Side-chain swaps in a minibinder against a bacterial coiled-coil protein

Target, a coiled coil domain-containing protein from Gammaproteobacteria: MSKKQAYEKKLQAQLDEWNADIDKLKAKADAATADKQLEYYKKIEELQSMQDNANKKLTELKKAGDDAWEDIKVGIDSAWDSLGSAFKSATSRFK

Starting minibinder, 64 residues: MSRDEIEIERIIAHLRRILREADEYVEASGGEITPEVRAFNERSKALTRRTIASMERAKRRLRQ

The site was a helical surface with charged residues surrounding target Leu38 and Tyr41. The binder's first helix ran along the target from Leu38 to Thr59, while its second followed Leu15 to Asp30 and reached across to Tyr41. All structures and outcomes were computed, so the rankings describe predicted interface quality, untested by experiment.

1. Tyr25His + Thr51Ala changed a first-helix ring resting on target Lys56 and Thr59, and a second-helix threonine grazing target Lys26, Ile44 and Gln48. The mutant ranked worse than the start and was dropped. His25 kept only Thr59, and Ala51 still made little contact. Reduced packing may explain the decline, though neither swap was tested alone.

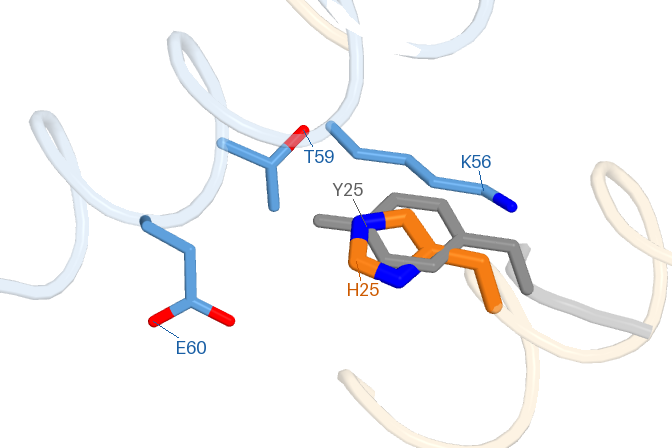
Tyr25His near target Lys56 and Thr59, with the old side chain gray, the new one orange and target residues blue. Dashes in these pictures mark polar contacts in a single prediction; the text follows the consensus of the predictions, so the two can differ.

2. Glu21Asp + Ala58His shortened a first-helix acid paired with target Lys56 and enlarged a second-helix residue touching target Tyr41. Predicted affinity increased, and both swaps were kept. Asp21 preserved the salt bridge, while His58 added contact with target Ala34 and a hydrogen bond to Gln37, plausibly filling space that alanine had left empty.

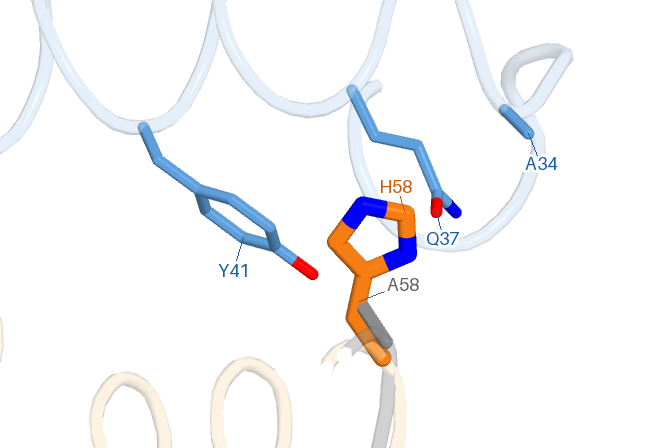
Ala58His with target Ala34, Gln37 and Tyr41.

3. Asp4Trp + Val37Tyr put aromatics where the first helix met target Leu38 and the second brushed target Gln12. This was a much poorer predicted binder than mutant 2. Trp4 retained Leu38 and Tyr37 lay against target Gln12 and Leu58, but binder Arg50 and Ser54 lost interactions with target Lys26. The added bulk may have shifted the second helix.

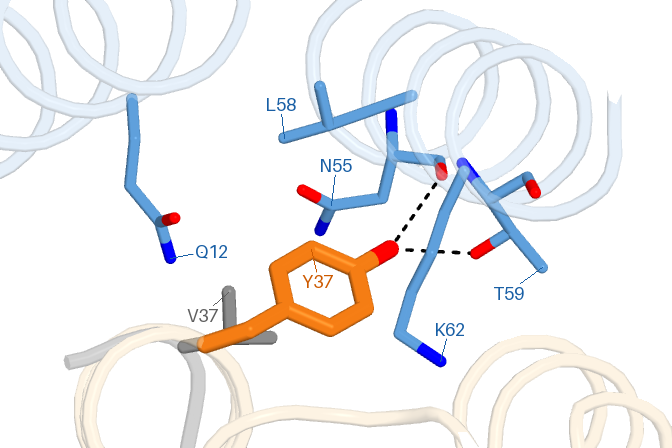
Val37Tyr with target Gln12, Leu58 and Lys62.

4. His14Gln replaced a first-helix ring that lay against target Glu45 and hydrogen-bonded to it. Predicted affinity decreased sharply. Glutamine still touched Glu45 but made no hydrogen bond, and binder Arg10 lost its salt bridge to the same acid. Histidine therefore seemed to organize this polar cluster in a way the flexible amide could not.

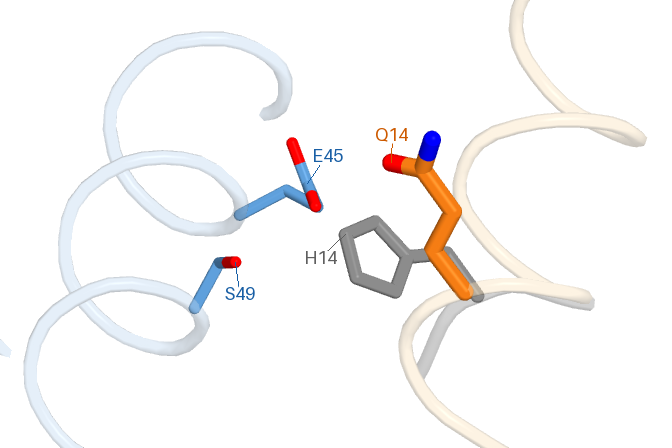
His14Gln beside target Glu45 and Ser49.

5. Glu7Asp + Tyr25Asn + Thr51Tyr shortened first-helix residues touching target Leu38 and Lys42 (Glu7) and Thr59 (Tyr25), and enlarged the loosely fitting Thr51. The mutant ranked far worse, with no reliable placement on the target. Lost reach or crowding could have been responsible.

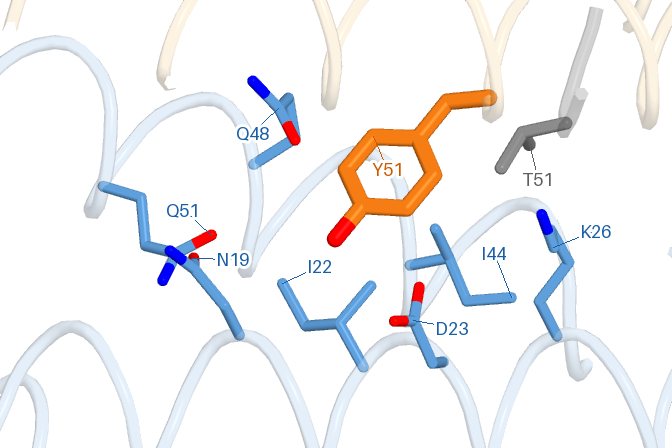
Thr51Tyr among target Ile22, Lys26, Ile44 and Gln48.

6. Thr51Ile alone altered the threonine that skimmed target Lys26, Ile44 and Gln48. It ranked better than mutant 2 and became the best design so far. Isoleucine settled against Lys26 and Ile44, suggesting that a medium-sized hydrophobic group suited this gap. Although lysine has a charged tip, its hydrocarbon stem offers a packing surface.

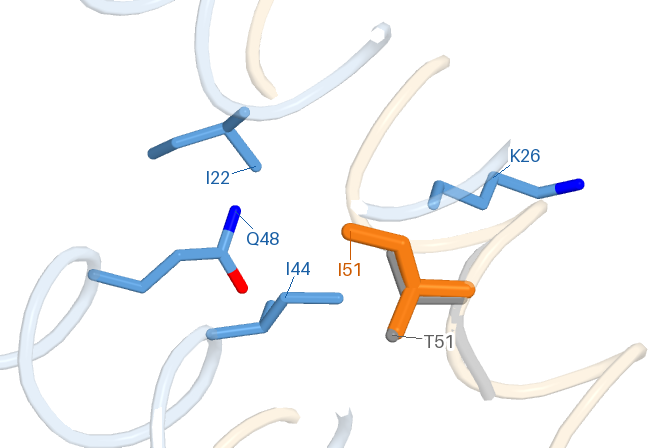
Thr51Ile with target Lys26, Ile44 and Gln48.

7. Asp21Glu + Ser54Arg lengthened the acid paired with target Lys56 and replaced a second-helix serine hydrogen-bonded to target Lys26 and Asp30. Predicted affinity fell steeply, and no dependable complex emerged. Since the starting design had accommodated Glu21, a bulky positive charge beside Lys26 was the likelier cause.

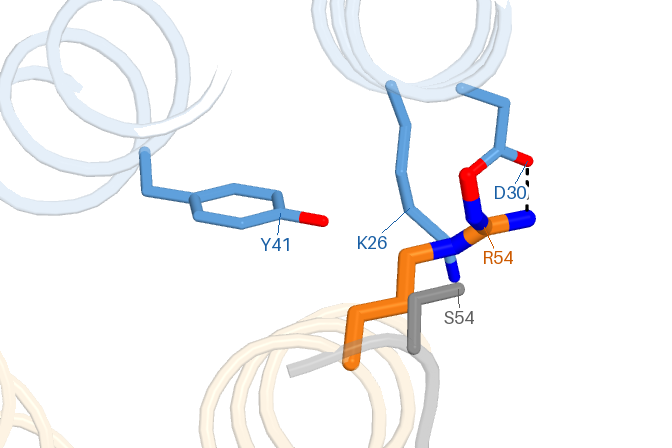
Ser54Arg near target Lys26, Asp30 and Tyr41.

8. Ser29Leu + Phe40Tyr + His58Phe involved both helices. On the first, Ser29 had no consistent partner; on the second, Phe40 touched target Gln12, Leu15, Asp16 and Asn19, and His58 met target Ala34, Gln37 and Tyr41. The mutant was a better predicted binder and replaced mutant 6. Leu29 reached target Thr59 and Lys62, Tyr40 hydrogen-bonded to target Asn55, and Phe58 and binder Ile8 covered target Leu38 and Tyr41. Broader hydrophobic packing probably helped, although no single swap could be credited.

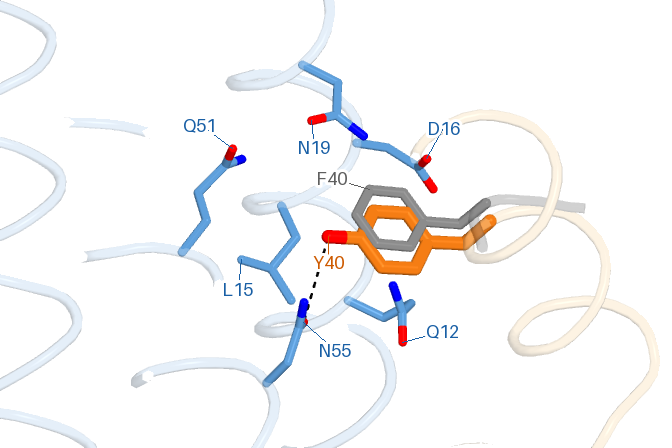
Phe40Tyr with target Gln12, Leu15, Asp16 and Asn55.

9. Thr48Asn + Arg50Lys changed second-helix residues that formed a hydrogen bond to target Gln48 and a salt bridge to target Asp23, respectively. The ranking was essentially unchanged, so mutant 8 stayed. Asn48 lost the hydrogen bond, while Lys50 kept the bridge and leaned on target Lys26, perhaps in compensation.

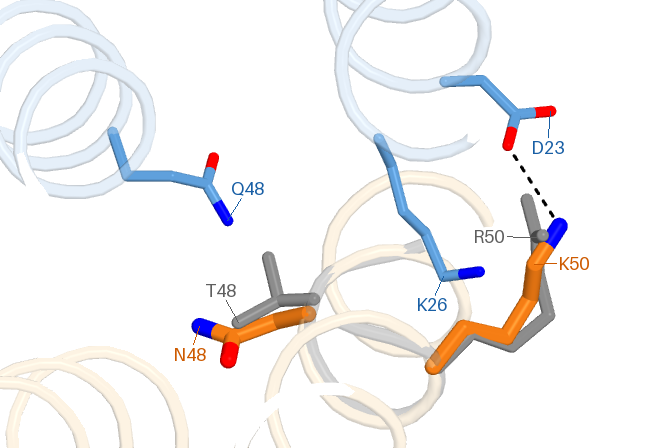
Thr48Asn + Arg50Lys with target Asp23, Lys26 and Gln48.

10. Glu7Tyr + Met55Gln replaced the acid lying across target Leu38 and Lys42 and a second-helix methionine against target Tyr41. The result ranked far worse and could not be placed with confidence. Removing a charge complementary to Lys42, or making Tyr41's neighbor polar, may have been costly.

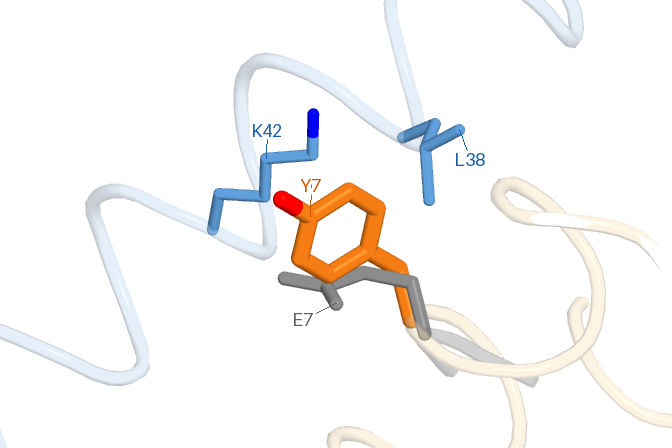
Glu7Tyr beside target Leu38 and Lys42.

11. Ile18Phe + Arg43Lys altered first-helix packing against target Gln48 and Asp52 and a second-helix salt bridge to target Asp16. Predicted affinity decreased greatly. With the arrangement uncertain, contacts offered no explanation, though the ring may have been too large or the lysine too short.

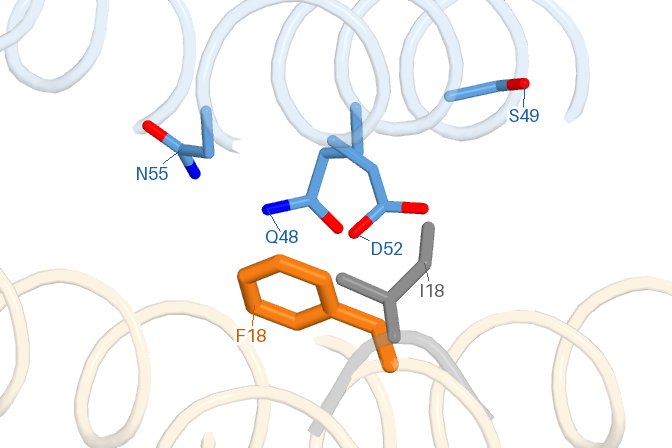
Ile18Phe overlaid on the earlier design's pose, near target Gln48 and Asp52.

12. Tyr25Phe + Met55Arg removed the hydroxyl from a tyrosine now hydrogen-bonded to the side chain and backbone of target Asp52, and put a charge where methionine met target Tyr41. This much poorer predicted binder had no well-defined docking position. Either lost hydrogen bonding or disrupted nonpolar packing could account for that.

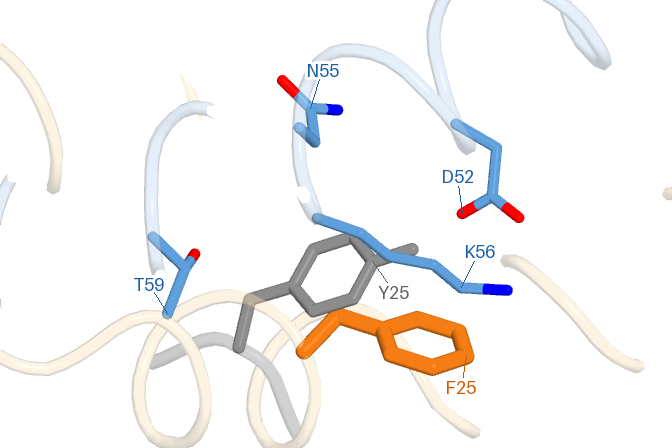
Tyr25Phe overlaid on the earlier design's pose, near target Asp52, Asn55 and Lys56.

13. Met55Leu exchanged the same neighbor of target Tyr41 for a branched side chain. Predicted affinity held roughly level, and methionine was retained. Leucine also lay against Tyr41, consistent with a preference for hydrophobic residues here, although glutamine and arginine had been tried only alongside other swaps.

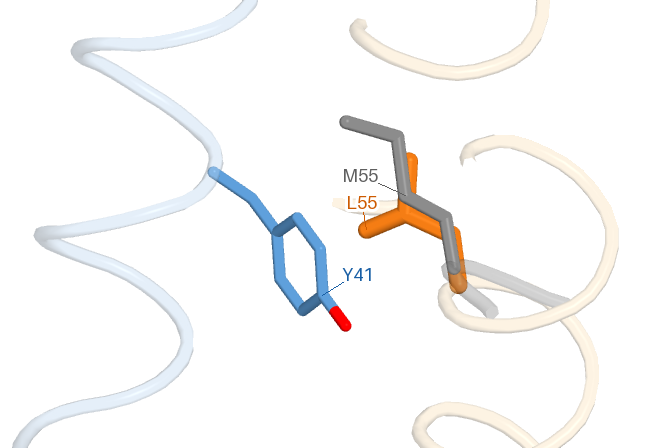
Met55Leu beside target Tyr41.

14. Val37Asp + Tyr40Phe changed a valine that only brushed target Gln12 and Lys62, and removed the hydroxyl bonded to target Asn55. The mutant ranked better than mutant 8 and was carried forward. Asp37 formed a salt bridge with Lys62, Phe40 preserved the ring's packing, and binder Ser44 gained a hydrogen bond to target Asn19. The charge pair plausibly helped, while the bond to Asn55 appeared dispensable.

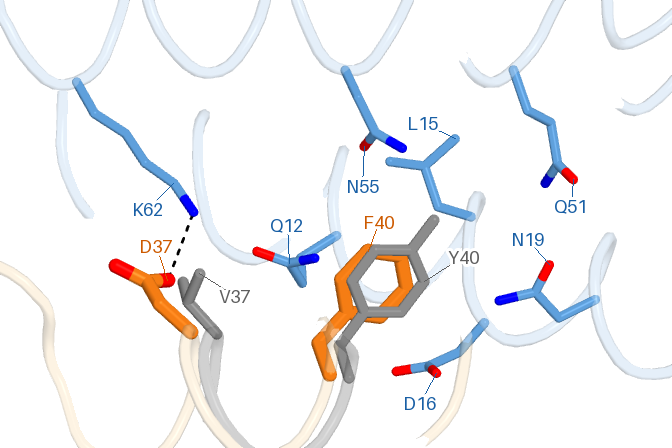
Val37Asp + Tyr40Phe with target Gln12, Leu15, Asn55 and Lys62.

15. Asp4Tyr + Leu47Thr + Ser54Phe changed the residues touching target Leu38 (Asp4), Asn19, Ile22 and Asp23 (second-helix Leu47), and Lys26, Asp30 and Tyr41 (Ser54). Predicted affinity dropped sharply, leaving no trustworthy complex. Phenylalanine cannot make serine's side-chain hydrogen bonds and threonine offers less nonpolar surface than leucine, so both were plausible causes.

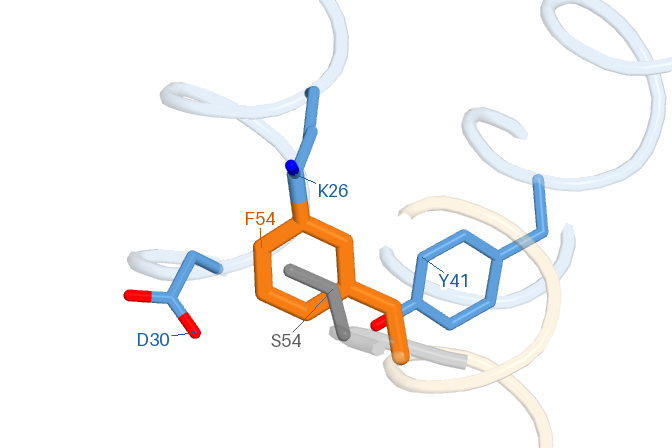
Ser54Phe among target Lys26, Asp30 and Tyr41.

16. His14Ile + Asp21Glu replaced the histidine bonded to target Glu45 and the aspartate resting against target Asp52. The mutant ranked worse. Ile14 touched Glu45 without a hydrogen bond, binder Arg10 again lost its salt bridge, and Glu21 found no steady partner. The parallel with His14Gln suggested a specific role for histidine.

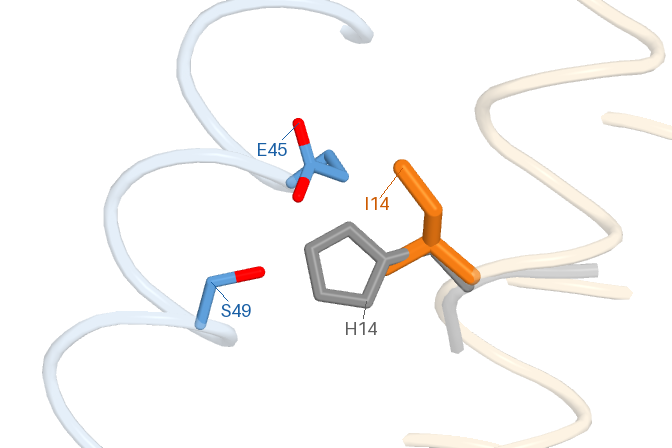
His14Ile with target Glu45 and Ser49.

17. Ile18Val + Ser54Asn trimmed the residue against target Gln48 and Asp52 and enlarged the serine bonded to target Lys26, Asp30 and Tyr41. Predicted affinity decreased. Val18 kept only Asp52 and Asn54 only Asp30, suggesting that both positions were sensitive to size.

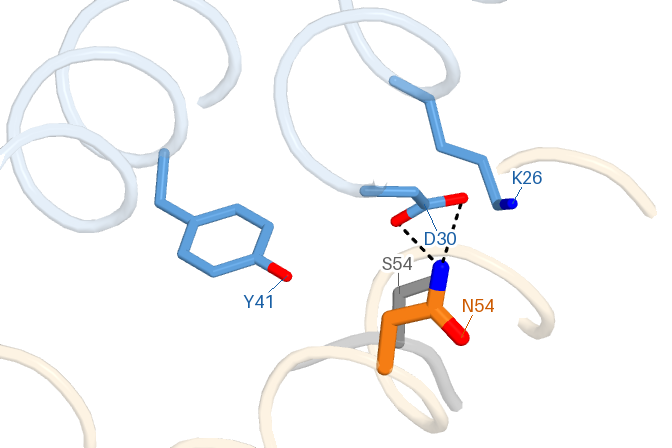
Ser54Asn near target Lys26, Asp30 and Tyr41.

18. Ala28Gly removed a first-helix methyl group in faint contact with target Thr59 and Lys63. The mutant was a poorer predicted binder. Gly28 grazed only Lys63, and binder Asp21 no longer rested on target Asp52. These small changes explained little, but glycine's tendency to destabilize helices may have contributed.

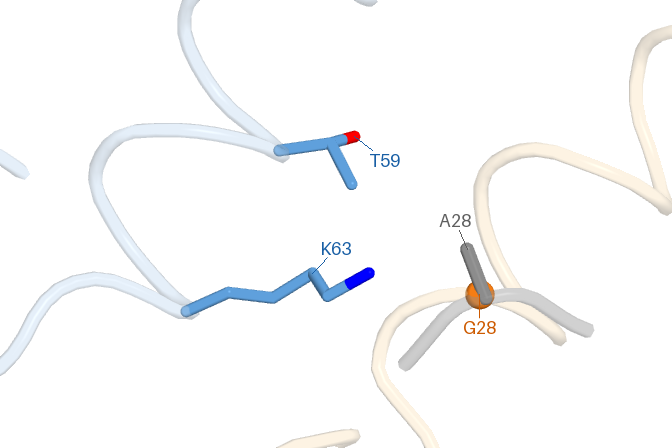
Ala28Gly beside target Thr59 and Lys63.

19. Ile8Gln + Ile18Gln introduced amides where the first helix met target Leu38 and Tyr41 (Ile8) and Gln48 and Asp52 (Ile18). It ranked far worse than the best design so far. Gln8 lost Tyr41 and Gln18 made only glancing contacts, so weaker packing was the likely reason.

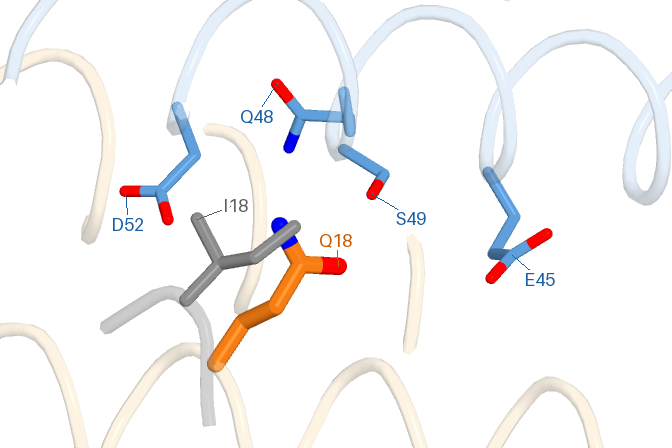
Ile18Gln with target Glu45, Gln48, Ser49 and Asp52.

Mutant 14 was the best design overall and ranked far better than the start, from which it differed by Glu21Asp + Ser29Leu + Val37Asp + Thr51Ile + Ala58Phe. Its interface was predicted with confidence.

Final sequence: MSRDEIEIERIIAHLRRILRDADEYVEALGGEITPEDRAFNERSKALTRRIIASMERFKRRLRQ

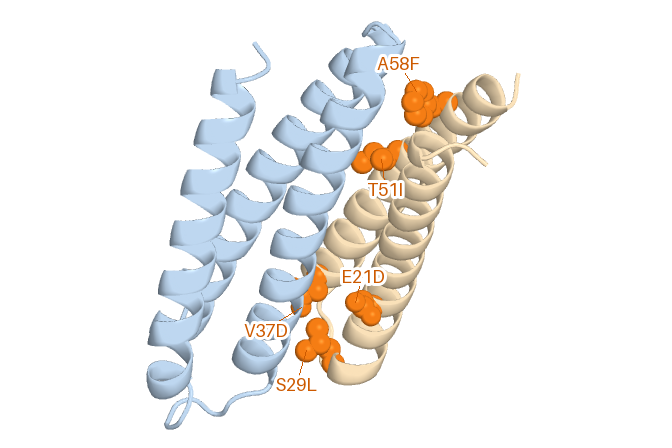
The final complex, with the target pale blue, the binder pale orange and side chains that differ from the start as orange spheres.

The predictions favored hydrophobic side chains fitted to the available space. Binder Ile8, Phe58 and methionine or leucine at position 55 suited the patch around target Leu38 and Tyr41. Binder Ile51 met target Lys26 and Ile44, Ile18 lay against target Gln48 and Asp52, and Leu29 extended the interface to target Thr59 and Lys62.

Around that packing, they favored matched polar partners: binder His14 and Arg10 for target Glu45, a small serine at 54 for target Lys26 and Asp30, Tyr25 for target Asp52, acids at 7 and 37 for target Lys42 and Lys62, and bases at 43 and 50 for target Asp16 and Asp23. Single swaps argued against giving up His14 or placing glycine at 28. Less directly, combined swaps argued against enlarging Ser54, replacing Ile18 or Tyr25, and putting polar side chains at binder positions 8 and 55.